Substitutions in a minibinder against a Knr4/Smi1-like protein

The target is a Knr4/Smi1-like domain-containing protein from Bacteroidota, possibly just one domain of it: MFSKSSNLLTQADIKSLEEIVGYSLPTDFINQYLHFNGGVADKTYFYVEDDDGYVEVSFFIPIKYPSTDLGNIDIATSYSHLVSKGIPNKYLPFAVDWGGNLFSIDLETNKIVLLLMDLGDFTEESIKYLTKGFLNFMKALEEEGDDEEDL

The starting design is a minibinder of 93 residues: MSKEEMKEILKEIKEKLKEGKFKLRDLDILRIILKAAYKQGKLTKEEFEEINEKLFDSLPKFFRVLMGAPPDEKDEEALLKTIEELEEKVEKN

Predicted complex (target, then binder):
């Protein structure tokens, strides 16, 4: 299901990330990352009903163990960068779209959002709601989008 | 998208890359052009897959720059070469 995943995590590694962000992480997110620490999924298209179109996941950012295949970056580093730019600390980035926007968990509400990184100052318009719950997000991923013609 | 539109956009993205104005959304635009060129018969399936893989391999390298890392000249040179490959395929017709 995933390729190019980074090194396997322990429960202690999850606790370390929780300490960094100051929130407990959702169980479904933890379970996924304990099996596949980031990487490239085989299903990558998320349908956004409000846009009547798709956003596409490029890769999932690993925890603790950056790798060259995944940009030599991890979730904690990405999180710290977003906070340094004034993005609220409740957003945990976990995946990247093809435009550099960040699929993130709102750790206060368990909502999955896309953070639009190219709009200048971060505002409420920078936040696109996708679904509630990491498992629901993963289950909604499709192999191809409607706007993509057969290749 | 017409051949002329594709060529113009590719030229603009190359200029952005050389001037340090490249944005990750430009990579998505490159992928859109690649798909259009393939649909128009400008590439074989194998050529499409090779260029698509190079674009995908570039994405994490420029994401790290978005997250504050310095640009790597090797990554920029590799992407420029990939754009030039796509330009050649667009010119084919």
């Amino acid at each position: 299901m995933f390729s190019k995943s980074s090194n396997l995590l322990t429960q202690a590694d999850i606790k370390s990330l929780e300490e960094i962000v100051g929130y407990s992480l959702p169980t479904d997110f933890i379970n996924q990352y304990l099996h596949f620490n980031g990487g490239v999924a085989d299903k990558t298209y998320f349908y956004v009903e409000d846009d009547d179109g798709y956003v596409e996941v490029s890769f999932f950012i690993p925890i603790k163990y950056p790798s060259t295949d995944l940009g030599n970056i991890d979730i904690a580093t990405s999180y710290s960068h977003l906070v340094s730019k004034g993005i609220p600390n409740k957003y945990l980035p976990f995946a990247v779209d093809w435009g550099g926007n960040l699929f993130s968990i709102d750790l206060e509400t368990n909502k999955i959002v896309l953070l639009l990184m190219d709009l200048g100052d971060f505002t409420e318009e920078s936040i696109k709601y996708l679904t509630k719950g990491f498992l629901n997000f993963m289950k909604a991923l499709e192999e191809e989008g409607d706007d993509e013609e057969d290749l | 998208m017409s051949k002329e539109e594709m060529k113009e956009i590719l030229k603009e993205i190359k200029e952005k890359l050389k001037e340090g104005k490249f944005k990750l959304r430009d990579l998505d635009i490159l992928r859109i052009i690649l798909k259009a060129a393939y649909k128009q018969g400008k590439l074989t399936k194998e050529e499409f897959e090779e260029i698509n893989e190079k674009l995908f391999d570039s994405l994490p390298k420029f994401f790290r720059v978005l997250m504050g890392a310095p640009p790597d000249e090797k990554d920029e040179e590799a992407l420029l070469k990939t754009i030039e490959e796509l330009e050649e395929k667009v010119e084919k017709n």

The site on the target includes a loop bearing W98, a hydrophobic patch formed by F59, I61, I73, V96 and L102, and charged residues such as K4, E56 and D118. The binder's second helix lies against target W98 and reaches the target's acidic C-terminal tail, while its third helix covers the patch. Every structure and every effect on binding described here is computed, and none is measured.

What happens with L24P+P60A, which puts a proline into the binder's second helix and takes one out of the third?

Prediction: The variant ranks higher and becomes the best design so far. Binder P24 keeps the leucine's contact with target G99 but not G100, and A60 only grazes target F59 and L70, where the proline rested. Elsewhere, binder K35 gains a hydrogen bond to target Y45 and binder E53 a salt bridge to target K4, while some packing is lost. The helices may be settling differently, but neither substitution can take the credit alone.

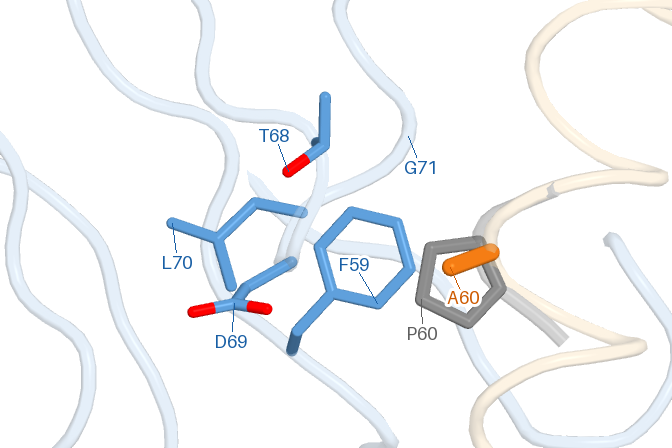
P60A beside target F59, D69 and L70, with the old side chain gray, the new one orange and target residues blue. Each close-up shows one of several predicted models, with close polar atoms joined by dashes; the text counts only contacts that most of the models share.

How does G68T fare, in the binder loop after the third helix?

Prediction: It scores far below the best design so far. The glycine brushes target H81, the threonine brushes target T77, and binder L66 leaves target G100. These small shifts hardly explain so large a drop. Perhaps the loop needs a backbone shape that glycine adopts easily and threonine resists.

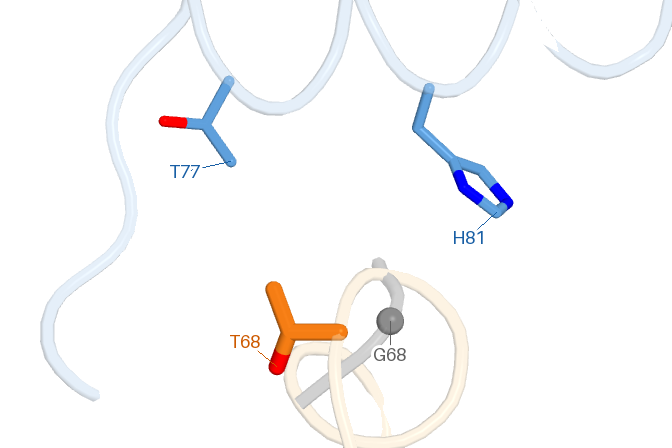
G68T with target T77 and H81.

What does a larger aromatic ring do in the third helix, as in F63W?

Prediction: It is predicted to diminish binding. Binder F63 sits against target F59, I61, I73, V96 and L102. Tryptophan keeps these neighbours and adds target G71, while binder L66 again leaves target G100. The patch probably fits phenylalanine already and is crowded by the extra bulk, so F63 stays.

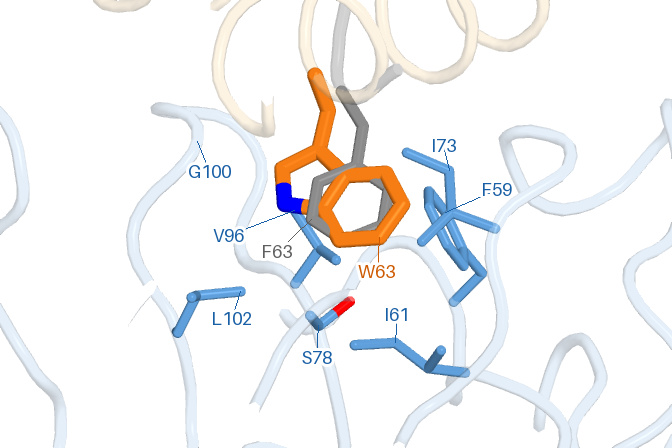
F63W among target F59, I61, I73, V96 and L102.

Does the conservative pair I32L+K39R in the second helix make a difference?

Prediction: The variant ranks about level and is set aside. Binder L32 reaches target L151, where the isoleucine has no lasting contact. Binder R39 trades the lysine's salt bridge with target E149 for one with E144 and leans on target E148. The acidic tail seems to offer interchangeable partners.

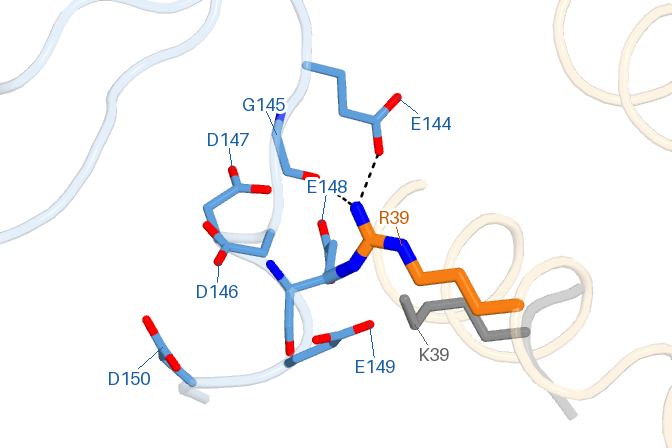
K39R along the target's tail, including E144, E148 and E149.

What if F56L replaces a ring in the third helix with a smaller hydrophobic side chain?

Prediction: Modelled binding is about unchanged, and F56 stays. The phenylalanine touches target V40, S58, F59 and W98, whereas leucine touches target K4, S58 and W98. Binder A60 settles against target F59 and L70, which may compensate. Binder L66 leaves target G100 here too, so that loss alone is unlikely to explain the earlier drops.

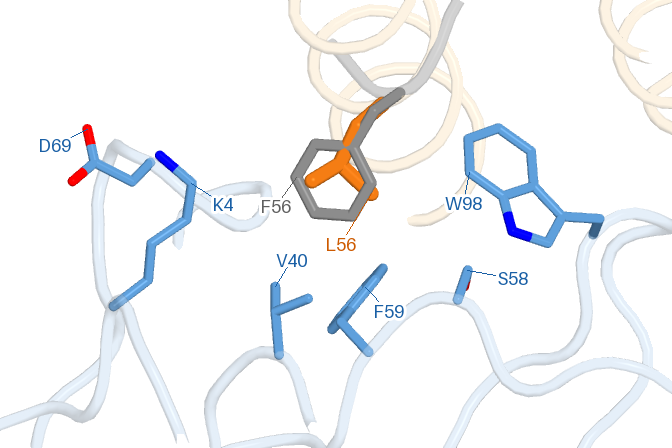
F56L with target K4, V40, S58, F59 and W98.

What follows when K39N removes a positive charge facing the target's tail?

Prediction: It scores on a par with the best design so far and is not kept. Binder K39 lies against target E149 and forms a salt bridge with it, while asparagine finds no steady partner. That bridge appears to be worth little, as is common for ion pairs exposed to water.

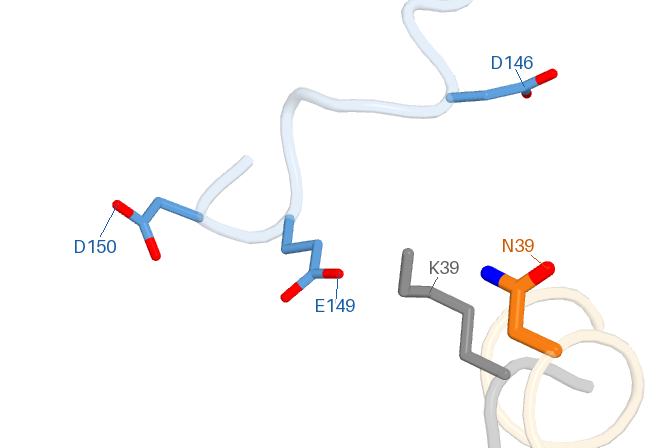
K39N near target D146, E149 and D150.

How about N52Y, which adds an aromatic side chain to the third helix?

Prediction: The ranking barely moves, and N52 remains. The asparagine only skims target W98. Tyrosine rests on that ring and hydrogen-bonds to target E56, and binder R31 also packs against that glutamate. Added contacts need not bring a net gain, possibly because polar groups must shed water to make them.

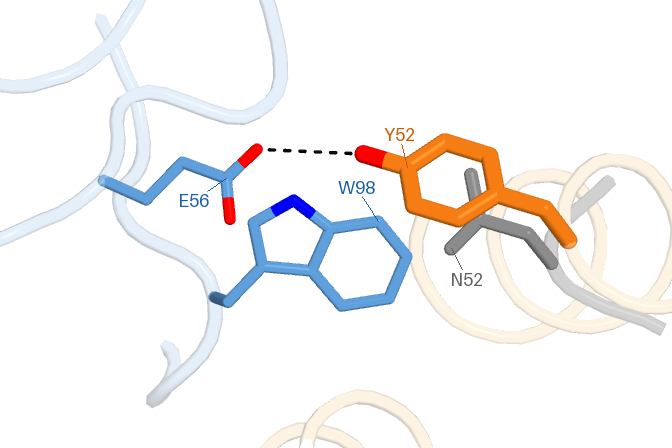
N52Y with target E56 and W98.

What comes of R31I+L55T, which alters both helices beside target W98?

Prediction: The variant is predicted to bind much more weakly. Binder I31 still lies on target W98 but lacks the arginine's salt bridge to target E56, and binder T55 scarcely reaches the tryptophan that L55 covers. Binder L59 gains contact with target F59. The lost polar link, the thinner cover on the ring, or both could be responsible.

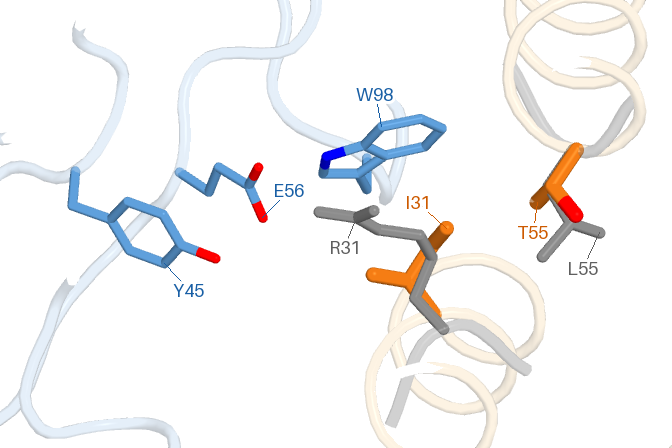
R31I+L55T with target Y45, E56 and W98.

What is the effect of trimming a long side chain in the third helix with R64A?

Prediction: It is predicted to boost binding and is carried forward. Binder R64 lies against target I73, while alanine only grazes target G71 and I73. Binder A60 gains packing on target L70, although binder P24 and L66 part from target G99 and G100. Alanine favors helices, and its small size may let this one sit more comfortably by the hydrophobic patch.

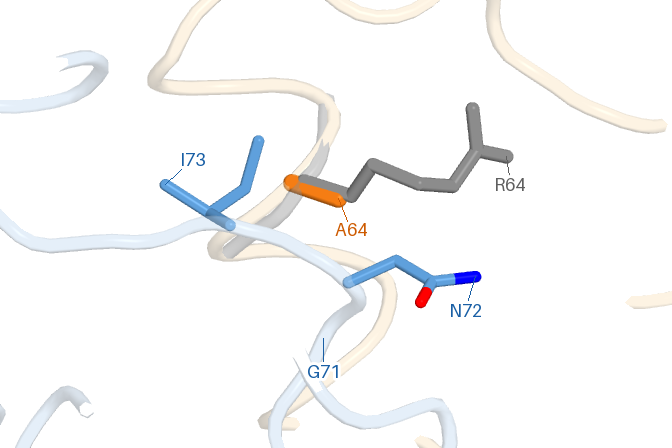
R64A beside target G71, N72 and I73.

Where does R25D+F56E land, with an acid added to each contacting helix?

Prediction: It ranks far lower, and the binder cannot be placed reliably on the target. Beforehand, binder R25 pairs with target D118, and binder F56 touches target V40, S58, F59, L70 and W98. Aspartate could repel target D118, and glutamate would bring charge onto a largely nonpolar surface, but the variant does not separate these possibilities.

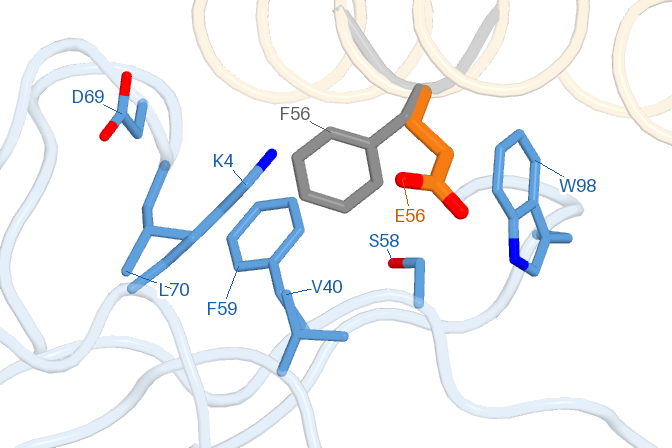
F56E, with the variant laid onto the earlier design's pose, near target V40, S58, F59, L70 and W98.

And if that second-helix arginine alone changes, in R25H?

Prediction: The two designs are comparable by the score, so R25 stays. The salt bridge to target D118 gives way to glancing contact with target G99 and D118. The bridge thus looks dispensable. This casts suspicion on F56E in the previous variant, though histidine does not test the repulsion an aspartate might cause.

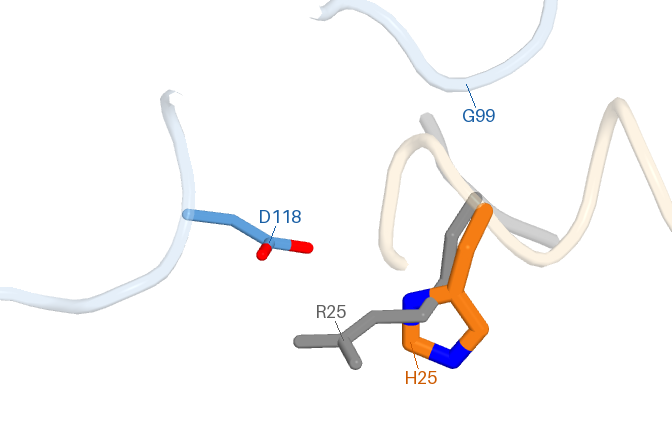
R25H with target G99 and D118.

What does histidine do further along the same helix, in R31H?

Prediction: This variant is superior by the score and becomes the best design so far. Binder H31 still lies against target W98, and a hydrogen bond to target E56 replaces the arginine's salt bridge. A compact ring may serve both neighbours while giving up less freedom of motion than a long, flexible arginine.

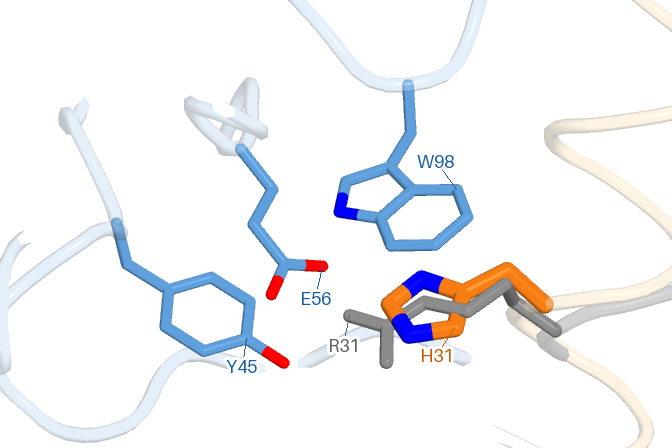
R31H with target Y45, E56 and W98.

Does F56L behave differently now that the binder carries H31 and A64?

Prediction: It again scores about the same and is left out. Leucine keeps target S58, F59 and W98, gives up V40 and L70, and picks up K4. Nearby, binder A60 takes over from F63 in touching target F59, and binder M67 shifts from target I73 to L82. Hydrophobic character seems to matter more here than aromaticity.

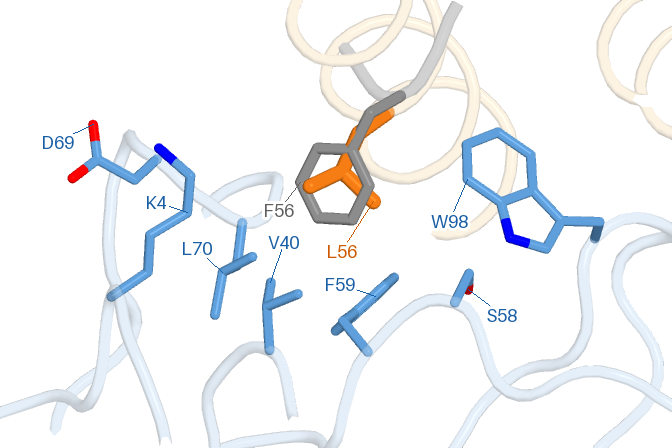
F56L among target K4, V40, S58, F59, L70 and W98.

What of the neighbouring third-helix position, with D57H?

Prediction: Computed binding holds steady, and D57 is retained. Although the aspartate pairs with target K4 in the starting design, it has no persistent partner by now, and neither does histidine. Binder F56 gains a contact with target K4, to no evident effect.

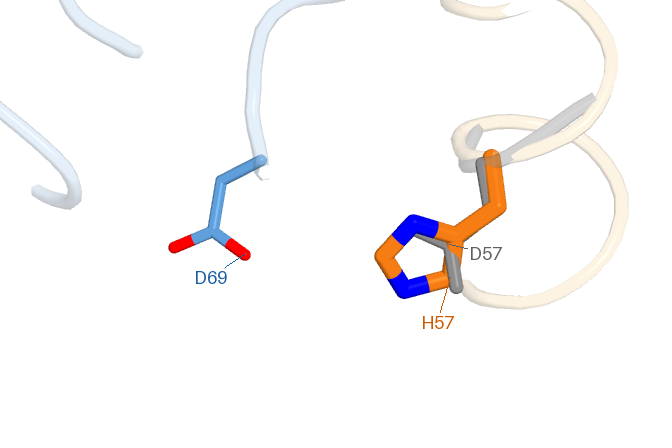
D57H near target D69.

Does it matter if A36S adds a hydroxyl to the second helix?

Prediction: The variant roughly ties with the best design so far and is not adopted. Neither alanine nor serine makes lasting contact with the target, which is consistent with so little change.

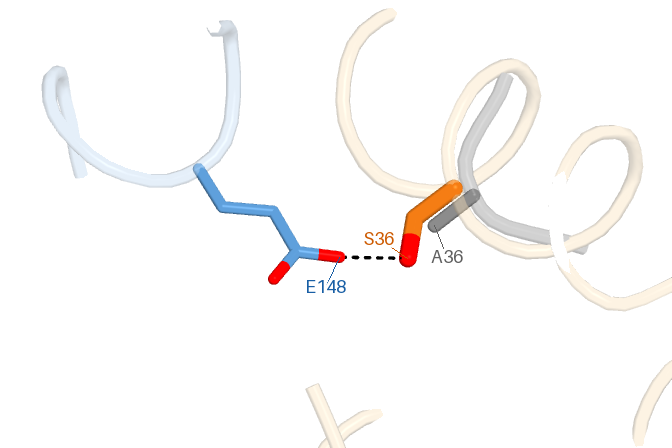
A36S near target E148.

What happens when D28H swaps a second-helix acid for a ring next to target W98?

Prediction: It is predicted to bind about as tightly, and D28 stays. Both residues rest against target W98 and form a backbone-to-backbone hydrogen bond with it. Neither interaction calls for a negative charge, which may be why the exchange is tolerated.

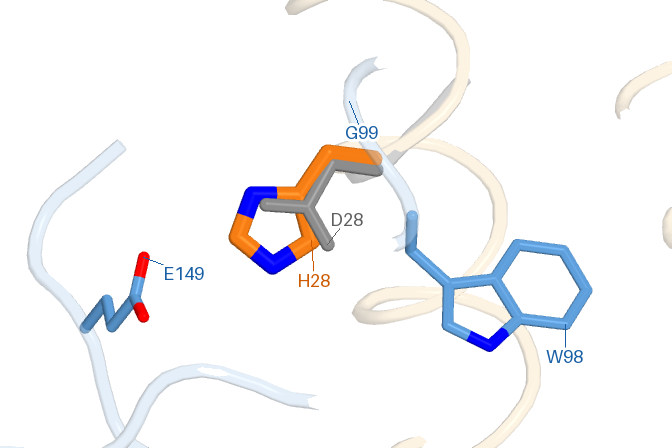
D28H with target W98, G99 and E149.

How does L66E+D72A do, adding an acid to the third helix and removing one from the following loop?

Prediction: It is far inferior by the score. Binder E66 keeps the leucine's backbone hydrogen bond to target H81, and binder position 72 has no steady contact either way. Binder L59 loses target S58, while other contacts appear, including binder M67 with target L82. The contacts leave the drop unexplained. A charge near the hydrophobic patch may be costly, but D72A could also disturb the binder's loop.

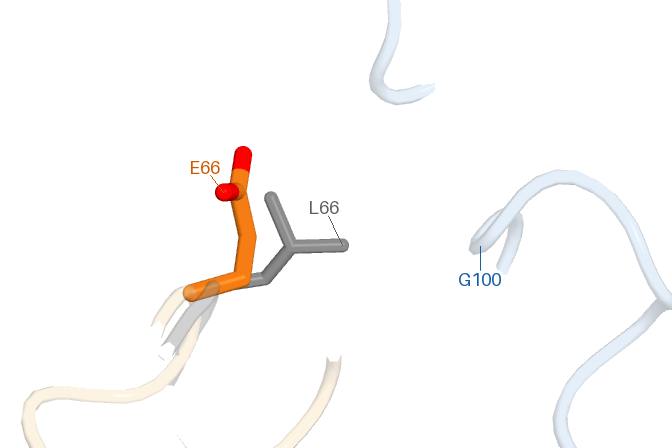
L66E beside target G100.

And what does valine do next to target W98, in D28V?

Prediction: It scores below the best design so far and is dropped. Binder V28 still touches target W98, but the backbone hydrogen bond is gone, and binder I32 loses target L151. Since aspartate and histidine both keep that bond, valine's branching close to the backbone may shift the helix out of position.

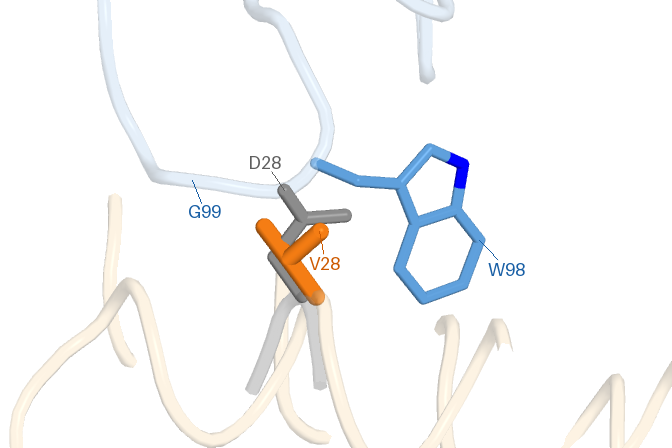
D28V with target W98 and G99.

The best design overall carries L24P+R31H+P60A+R64A, ranks far higher than the start and has a confidently predicted interface: MSKEEMKEILKEIKEKLKEGKFKPRDLDILHIILKAAYKQGKLTKEEFEEINEKLFDSLAKFFAVLMGAPPDEKDEEALLKTIEELEEKVEKN

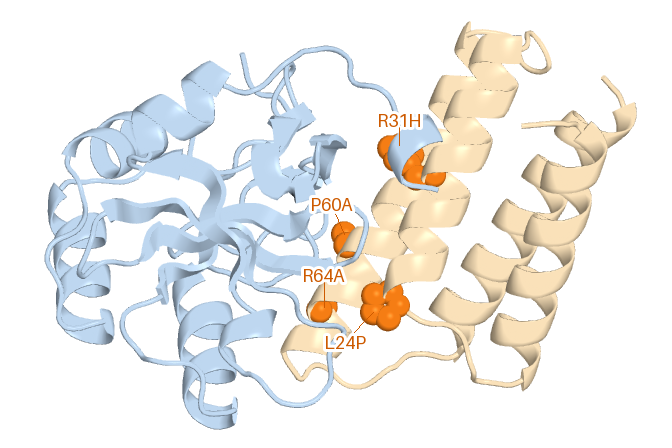
The whole final complex, with the target pale blue, the binder pale orange and the side chains that differ from the start as orange spheres.

What, then, does this target want from a binder? The predictions favor a hydrophobic face on the third helix. Binder F63 occupies the patch around target I61, V96 and L102, where phenylalanine is preferred to tryptophan. Binder L55, F56 and L59 gather around target W98, with leucine an acceptable alternative at 56. Binder M67 lies against target I73, S78 and H81, and both it and binder L66 make backbone hydrogen bonds to that histidine. Alanine is favored over arginine at binder position 64, and P24 and A60 are favored as a pair.

On the second helix, the predictions favor a residue at 31 that both rests on target W98 and bonds to target E56, with histidine ahead of arginine. At binder position 28, aspartate or histidine preserves the backbone bond to target W98. Binder K35 links to target Y45, E56 and D147, and binder E53 in the third helix to target K4, though neither is tested by substitution. The salt bridges from binder positions 25 and 39 appear optional.

The predictions disfavor valine at binder position 28, tryptophan at 63 and, strongly, threonine in place of G68. They also suggest caution with acids at binder positions 25, 56 and 66, and with losing the polar group at 31 along with the leucine at 55, although that evidence comes only from paired substitutions.